The site on this target, a YHS domain-containing protein from Algisphaera agarilytica, mixed two kinds of chemistry. Aromatic side chains lay among aspartates and lysines, much of the surface was loop, and a binder had to cover the rings while accommodating the charges beside them.

Target sequence: MTAPQALSQADGNVDKNGVAIKGYDPVAYFPDHGGEATKGKKDITAEYNGAVYRFASEANRDVFLSDPEAYAPAYGGWCAYAMADGKPVTVDPKRFEVHDGRLFLFYRDWFTDTLKPWQKDRDTLRDRADRAWSEIVEESEG

Starting minibinder, 78 residues: QPVSLEEALARIRRFSREQLEALRRLIEAALRGEAKHARRRLRDAGVSEEDAAVIRNFFQNPDYETHRRVLAIVRALQ

Computed backbone of the complex, before any changes:
Amino acid sequence: MTAPQALSQADGNVDKNGVAIKGYDPVAYFPDHGGEATKGKKDITAEYNGAVYRFASEANRDVFLSDPEAYAPAYGGWCAYAMADGKPVTVDPKRFEVHDGRLFLFYRDWFTDTLKPWQKDRDTLRDRADRAWSEIVEESEG
Amino acid sequence: QPVSLEEALARIRRFSREQLEALRRLIEAALRGEAKHARRRLRDAGVSEEDAAVIRNFFQNPDYETHRRVLAIVRALQ
């Protein structure tokens, strides 16, 4: 009986089949594992906190399974910039930043690129996003 | 080259009411992660491709506070 069921993240950014990050490999973003947004394969998967993650290789899945919390995206996979305003906004999985060992994902379209303003004020926005996400998780658990 | 706030506003000030409405709706939608078809929506409202490119350049670069300030200005111009 572990309190980590609180990590199920009912509010996480997953598709209707529970797939996180639109099927991109969460490990591949990290510099030690390529440092690039890489699509995962349908048949190489793992479940963590109620989300299905896909991986580009068995090796990356093994890395994830050794420490899922280290590789899962911040804020349940919602846009980090928008999370500073407490809003769960979807992301472009190709727009990302790994900073201090954490994976952040960002909304982007033709008109808007939220990684840019994030990087101009990262520390402030991250602290706000951390607080906002904490409140979302607490409320959904309550 | 980054488009300045002054340059963006100079173009926006010349927008018709229909163009301002389209821009306002796009900014609001972008804040919700819902600004699909933005180029087409601006074109359908009569925004030239040149003006659309200037607007795109500006809105992809502002900080959080500036983004909201411009939305308020667009609302006030209507």

Initially, binder helices 2, 3 and 4 gathered around the target's W110 and F111, while helix 5 reached its Y81 and D85. Every target residue discussed is numbered above 80, so lower numbers belong to the binder. Each variant was built on the incumbent, the best design up to that point. All structures and effects on binding came from computation and are presumably reasonable estimates, but none was measured.

## Variant 1: L23E/R39G

Binder L23, in helix 2, rested against target F111, and R39, in helix 3, against W110. With L23E/R39G in place, the binder was predicted to fall far short of the incumbent, still the starting design. No reliable complex emerged. Adding a charge beside one ring and removing a side chain from the other could each have hurt.

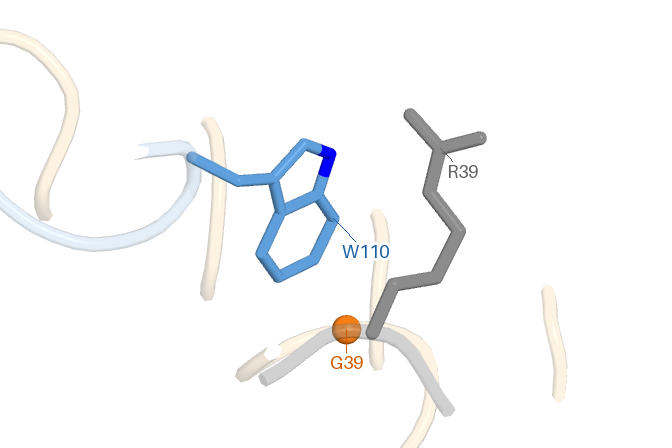
R39G near target W110, with the variant overlaid on the earlier pose; old side chains are gray, new ones orange and target residues blue. Each close-up shows one of several predicted models, with close polar atoms joined by dashes; only those that persist from model to model count as bonds in the text.

## Variant 2: G33F/N61L

The binder's loop residue G33 only grazed target V89 and Y107, while N61, in helix 4, made a backbone hydrogen bond to K120. Carrying G33F/N61L, the binder was predicted to bind better and became the incumbent. F33 lay against target Y81, A82, K87, V89, Y107 and T114, whereas L61 merely brushed K116. Elsewhere, binder D63 gained a salt bridge to K120. Filling that largely nonpolar patch seemed the likelier benefit, although neither substitution was tested alone.

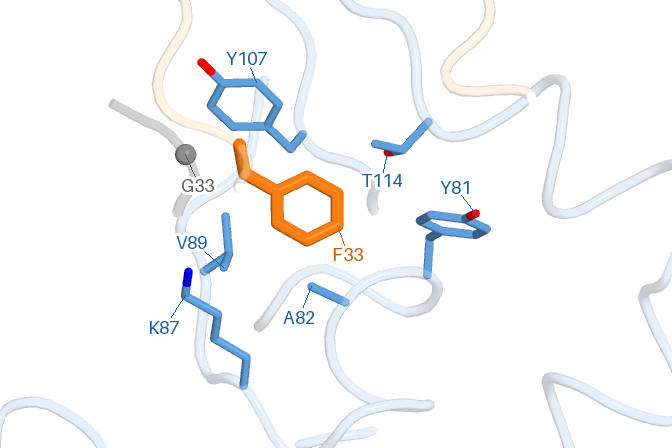
G33F among target Y81, A82, K87, V89, Y107 and T114.

## Variant 3: L26E/K36R

Binder L26, in helix 2, contacted target F111, and the loop residue K36 made a backbone hydrogen bond to D109. L26E/K36R compromised predicted affinity. E26 hardly reached F111, and R36 only skimmed T90, Y107 and D109. A carboxylate was probably a poor replacement for leucine beside a phenyl ring, though the arginine may have shared the blame.

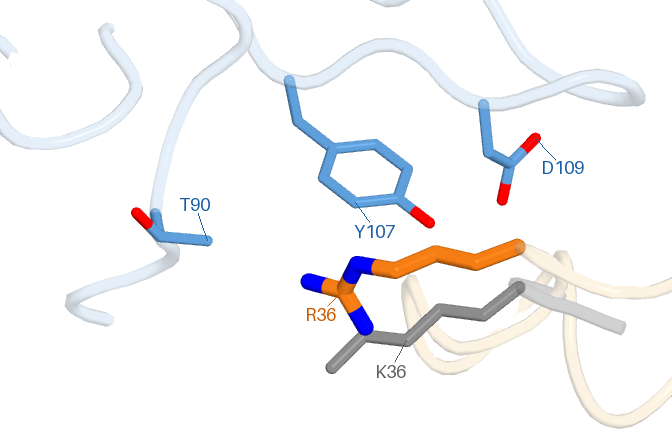
K36R with target T90, Y107 and D109.

## Variant 4: R32Q/A35M/A52W

Binder R32, ending helix 2, made a backbone hydrogen bond to target K87; A35, in the following loop, sat against F111; and A52, in helix 4, grazed W110. Relative to the incumbent, predicted binding of R32Q/A35M/A52W deteriorated sharply. The complex could not be modelled with confidence. Enlarging both alanines may have crowded the target's aromatic loop.

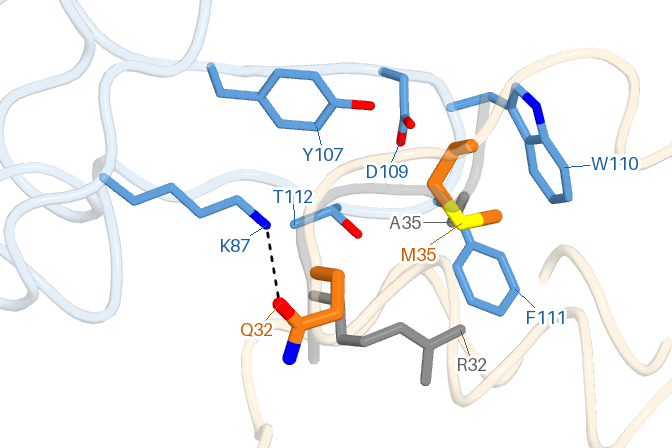
A35M and R32Q with target K87, Y107 and D109 through T112.

## Variant 5: P62E

Binder P62, in the loop between helices 4 and 5, had no consistent contact with the target. With P62E in place, the binder was predicted to outperform the incumbent by a wide margin and replaced it. E62 only brushed target P117 and K120, while binder Q60 settled against F111, T112 and D113. These contacts did not readily explain so large a gain. Attraction to the lysine, or a backbone freed from proline, may have contributed.

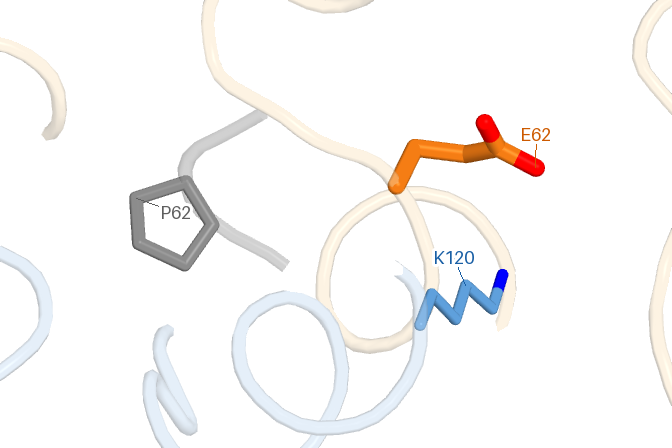
P62E near target K120, with the old binder overlaid on the new pose.

## Variant 6: L26A/F33G

Binder L26 still touched target F111, and F33 now covered A82, V89 and Y107. Carrying L26A/F33G, the binder was predicted to bind worse than the incumbent. A26 and G33 made only glancing contacts, though binder L23 and I27 moved against F111. The loss of nonpolar surface at both positions probably outweighed that compensation.

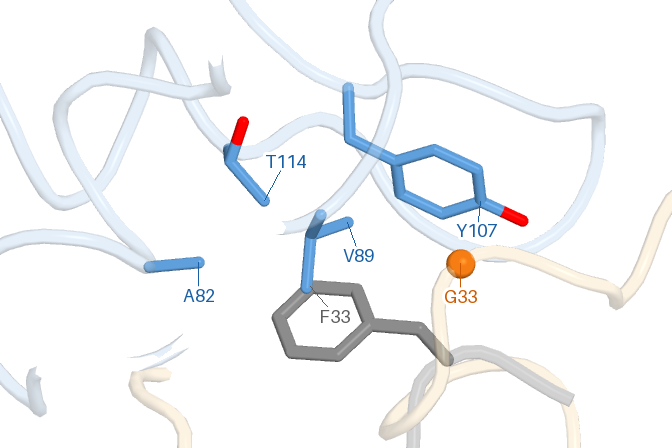
F33G with target A82, V89, Y107 and T114.

## Variant 7: Q60R

Binder Q60, in helix 4, hydrogen-bonded to the target's W110 backbone and to K116, and lay along F111, T112 and D113. The Q60R substitution lowered predicted affinity. Arginine bonded to the D109 and W110 backbones and formed a salt bridge with D113, but gave up T112 and K116. Glutamine, which both donates and accepts hydrogen bonds, may have suited a spot flanked by opposite charges better than a cation did.

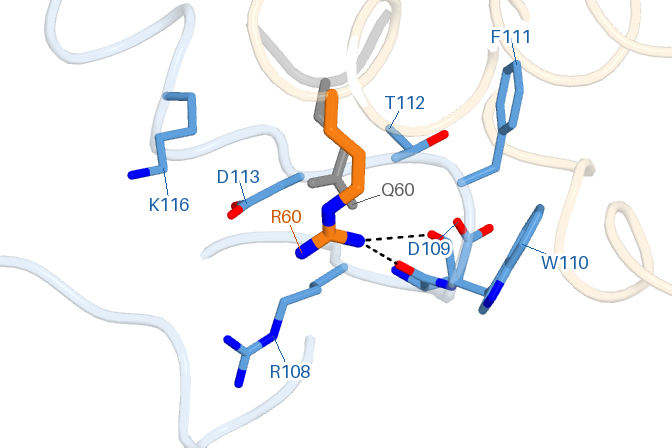
Q60R with target R108 through D113 and K116.

## Variant 8: F33H

F33H exchanged the binder ring covering target A82, V89 and Y107 for a smaller, more polar one. Against the incumbent, computed binding declined. H33 kept V89 and Y107 but lost A82, and binder A38 and Q60 drew away from F111. This single change suggested that the patch favored the size and hydrophobicity of phenylalanine.

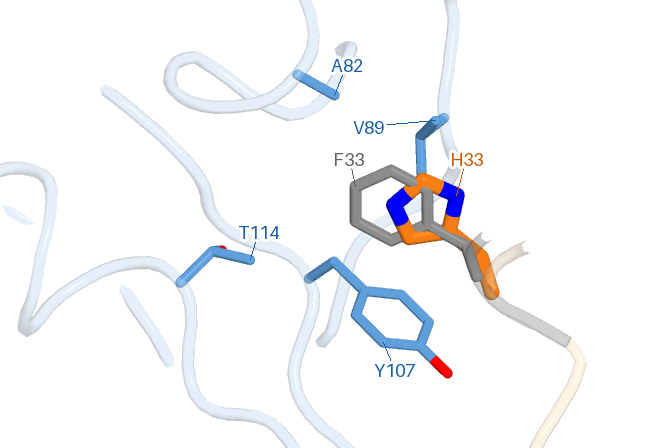
F33H with target A82, V89, Y107 and T114.

## Variant 9: L31I/L42E/I55L

Binder L31 (helix 2), L42 (helix 3) and I55 (helix 4) lightly touched target K87, W110 and F111, respectively. With L31I/L42E/I55L in place, the binder was predicted to underperform the incumbent badly. The pose shifted, none of the new residues held a contact, and binder A38 and R39 came off the aromatic pair. The charge at 42 was the most drastic change and may have disturbed helix 3, but it was not isolated.

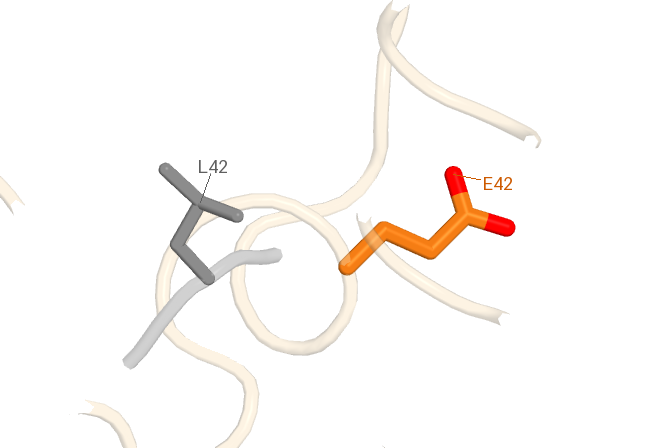
L42E, with the old binder overlaid on the new pose and no target residue near enough to draw.

## Variant 10: L31E/R56M/Q60Y

Binder L31 grazed target K87. In helix 4, R56 lay against W110, and both R56 and Q60 hydrogen-bonded to its backbone. Carrying L31E/R56M/Q60Y, the binder was expected to bind far worse than the incumbent, and it found no dependable pose. Methionine could not reproduce arginine's hydrogen bond, and tyrosine was unlikely to mimic glutamine, so the grip on the target loop had probably weakened. The part played by E31 was unresolved.

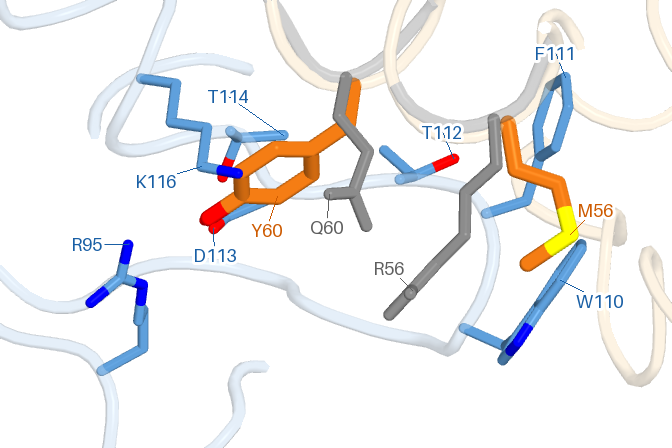
Q60Y and R56M with target R95, W110 through T114 and K116, the variant overlaid on the earlier pose.

## Variant 11: L61N/Y64L/H67S

Binder L61 touched target K116 and made a backbone hydrogen bond to K120. In helix 5, Y64 met Y81 through packing and a backbone hydrogen bond, while H67 had no lasting contact. L61N/Y64L/H67S boosted predicted affinity, and this variant became the incumbent. The restored N61 kept the K120 bond, L64 kept both interactions with Y81, and S67 stayed clear of the target. Binder F33 regained Y81 and T114, and A35 regained F111. Better seating of that loop may have explained the gain, but no single substitution could be credited.

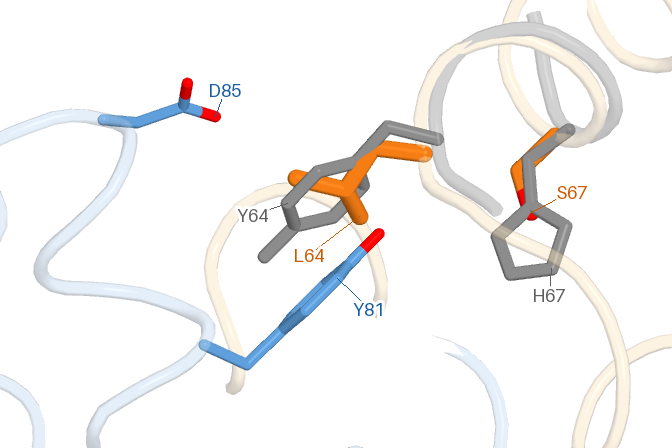
Y64L and H67S with target Y81 and D85.

## Variant 12: A30S

Binder A30, in helix 2, pressed its methyl group against target F111. Relative to the incumbent, predicted binding of A30S deteriorated severely. S30 still touched F111 and added hydrogen bonds to D109 and T112, but binder A35 lost F111, and Q60 lost T112 and D113. Burying a hydroxyl probably cost more than its bonds repaid, and satisfying it seemed to rearrange the surrounding fit.

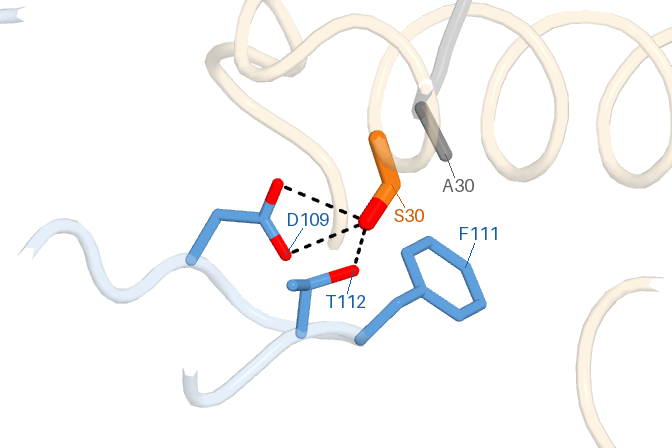
A30S with target D109, F111 and T112.

## Variant 13: L26F/A35V/N61E

Binder L26 and A35 both contacted target F111, and N61 held its backbone bond to K120. With L26F/A35V/N61E in place, the binder was predicted to trail the incumbent by a long way. F26 scarcely reached F111, V35 lay against D109 instead, and binder Q60 lost F111 and T112. E61 added salt bridges to K116 and K120, yet these apparently could not offset the disturbed packing.

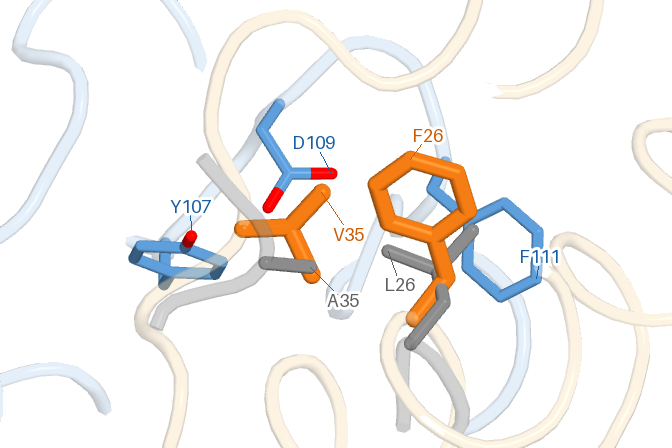
A35V and L26F with target Y107, D109 and F111.

## Variant 14: L26W/A35T/L42V

Alongside binder L26 and A35 on target F111, L42 now rested on W110. Carrying L26W/A35T/L42V, the binder was predicted to bind much worse than the incumbent. W26 and V42 touched F111, and T35 hydrogen-bonded to Y107 and D109. However, binder A30 and F59 lost F111, and A38 lost W110. The bulkier residues may have displaced the phenyl ring from its pocket.

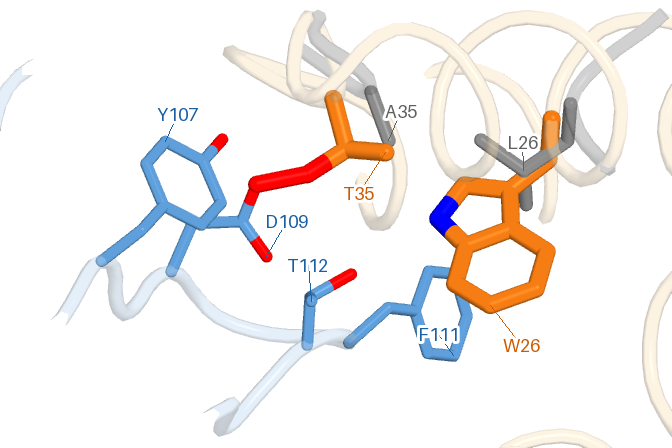
A35T and L26W with target Y107, D109, F111 and T112.

## Variant 15: H37N

Binder H37, in the loop before helix 3, made no regular contact with the target. H37N left predicted affinity about the same, and the incumbent was retained. N37 was equally uninvolved, consistent with a position outside the interface.

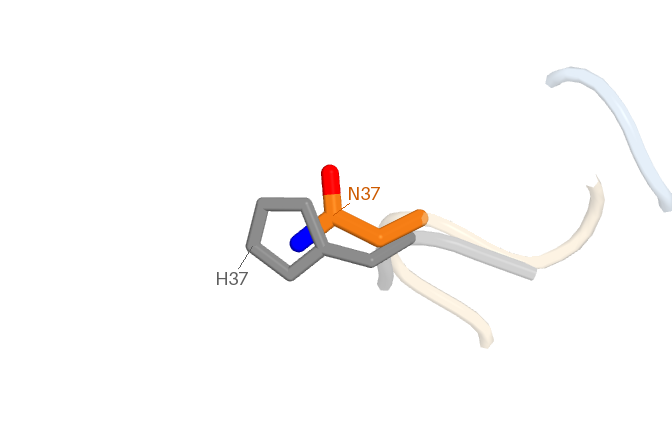
H37N, with no target residue near enough to draw.

## Variant 16: A38E/R39S

In binder helix 3, A38 touched both target W110 and F111, and R39 lay along W110. For A38E/R39S, computed binding fell below that of the incumbent. E38 held neither ring, S39 still reached W110, and binder L42 lost it. Glutamate was probably too large or too polar for alanine's place, though shortening R39 may also have mattered.

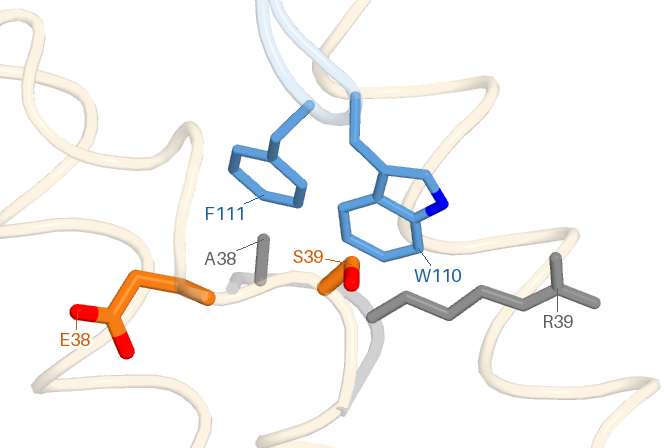
A38E and R39S with target W110 and F111.

## Variant 17: A38L

A38L put a larger nonpolar side chain where the binder's alanine met target W110 and F111. With it in place, the binder was predicted to underperform the incumbent. L38 kept neither contact, and binder L42 again left W110. Since leucine carried no charge, size appeared sufficient to spoil the fit.

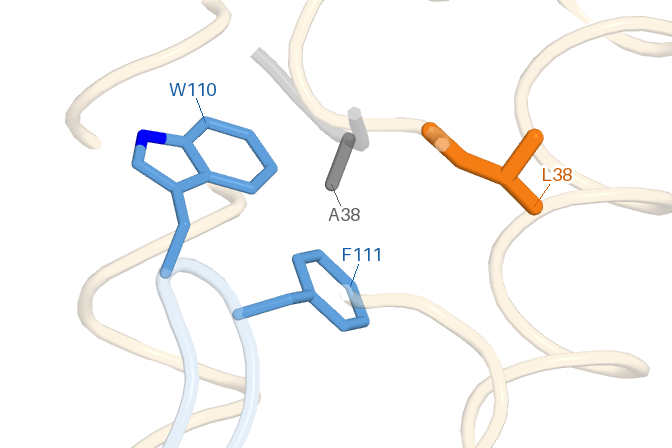
A38L with target W110 and F111.

## Variant 18: A38W

A38W replaced the same binder alanine, beside target W110 and F111, with an indole ring. Carrying it, the binder was predicted to bind worse than the incumbent. W38 made no stable contact, and binder F33 lost Y81. Charged, aliphatic and aromatic replacements had all left the rings, suggesting room for little more than a methyl group.

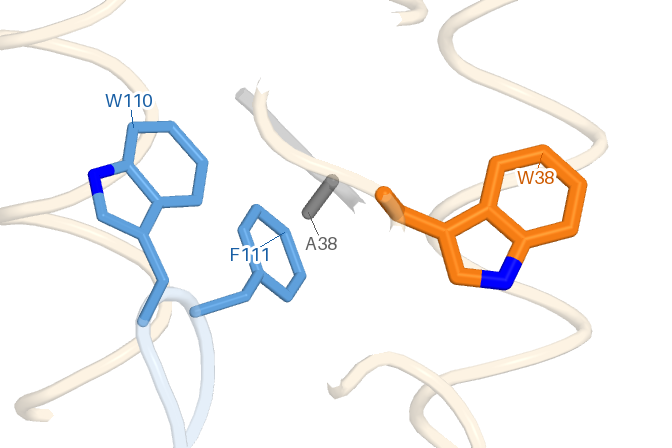
A38W with target W110 and F111.

## The best design and the target's preferences

Variant 11 was the best overall, differing from the start by G33F/P62E/Y64L/H67S. It was predicted to bind far better than the starting design, with a confidently modelled interface.

Final sequence: QPVSLEEALARIRRFSREQLEALRRLIEAALRFEAKHARRRLRDAGVSEEDAAVIRNFFQNEDLETSRRVLAIVRALQ

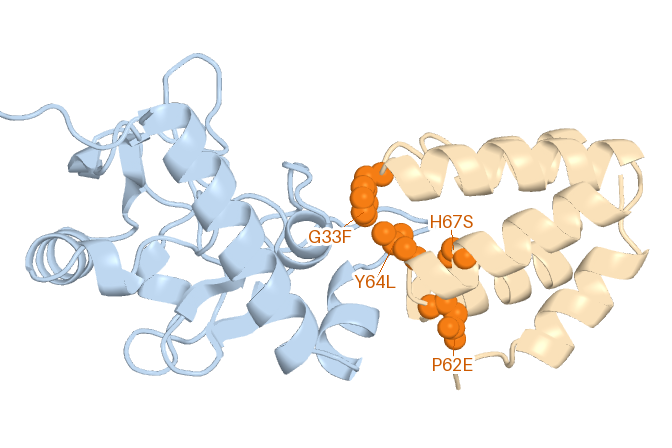
The whole final complex, with the target pale blue, the binder pale orange and side chains that differ from the start as orange spheres.

The predictions favored a close nonpolar pocket for target F111, lined by binder L26, A30, A35, A38, I55 and F59, with R39 and L42 against W110. Alanine was preferred at 30 and 38. The case for keeping L26 and A35 rested only on combined substitutions. Binder R56 and Q60 supplied hydrogen bonds to the W110 backbone, and glutamine did better than arginine at 60.

Beyond that pocket, the predictions favored phenylalanine at binder position 33, over the target patch around A82, V89 and Y107, and glutamate over proline at 62. Binder N61 and L64 met target K120 and Y81 through backbone hydrogen bonds, and leucine was sufficient to pack against Y81.

The changes to avoid, on this computed evidence, were added bulk or polarity in the pocket around target W110 and F111, and new hydrogen bonds or salt bridges gained at the expense of the existing fit.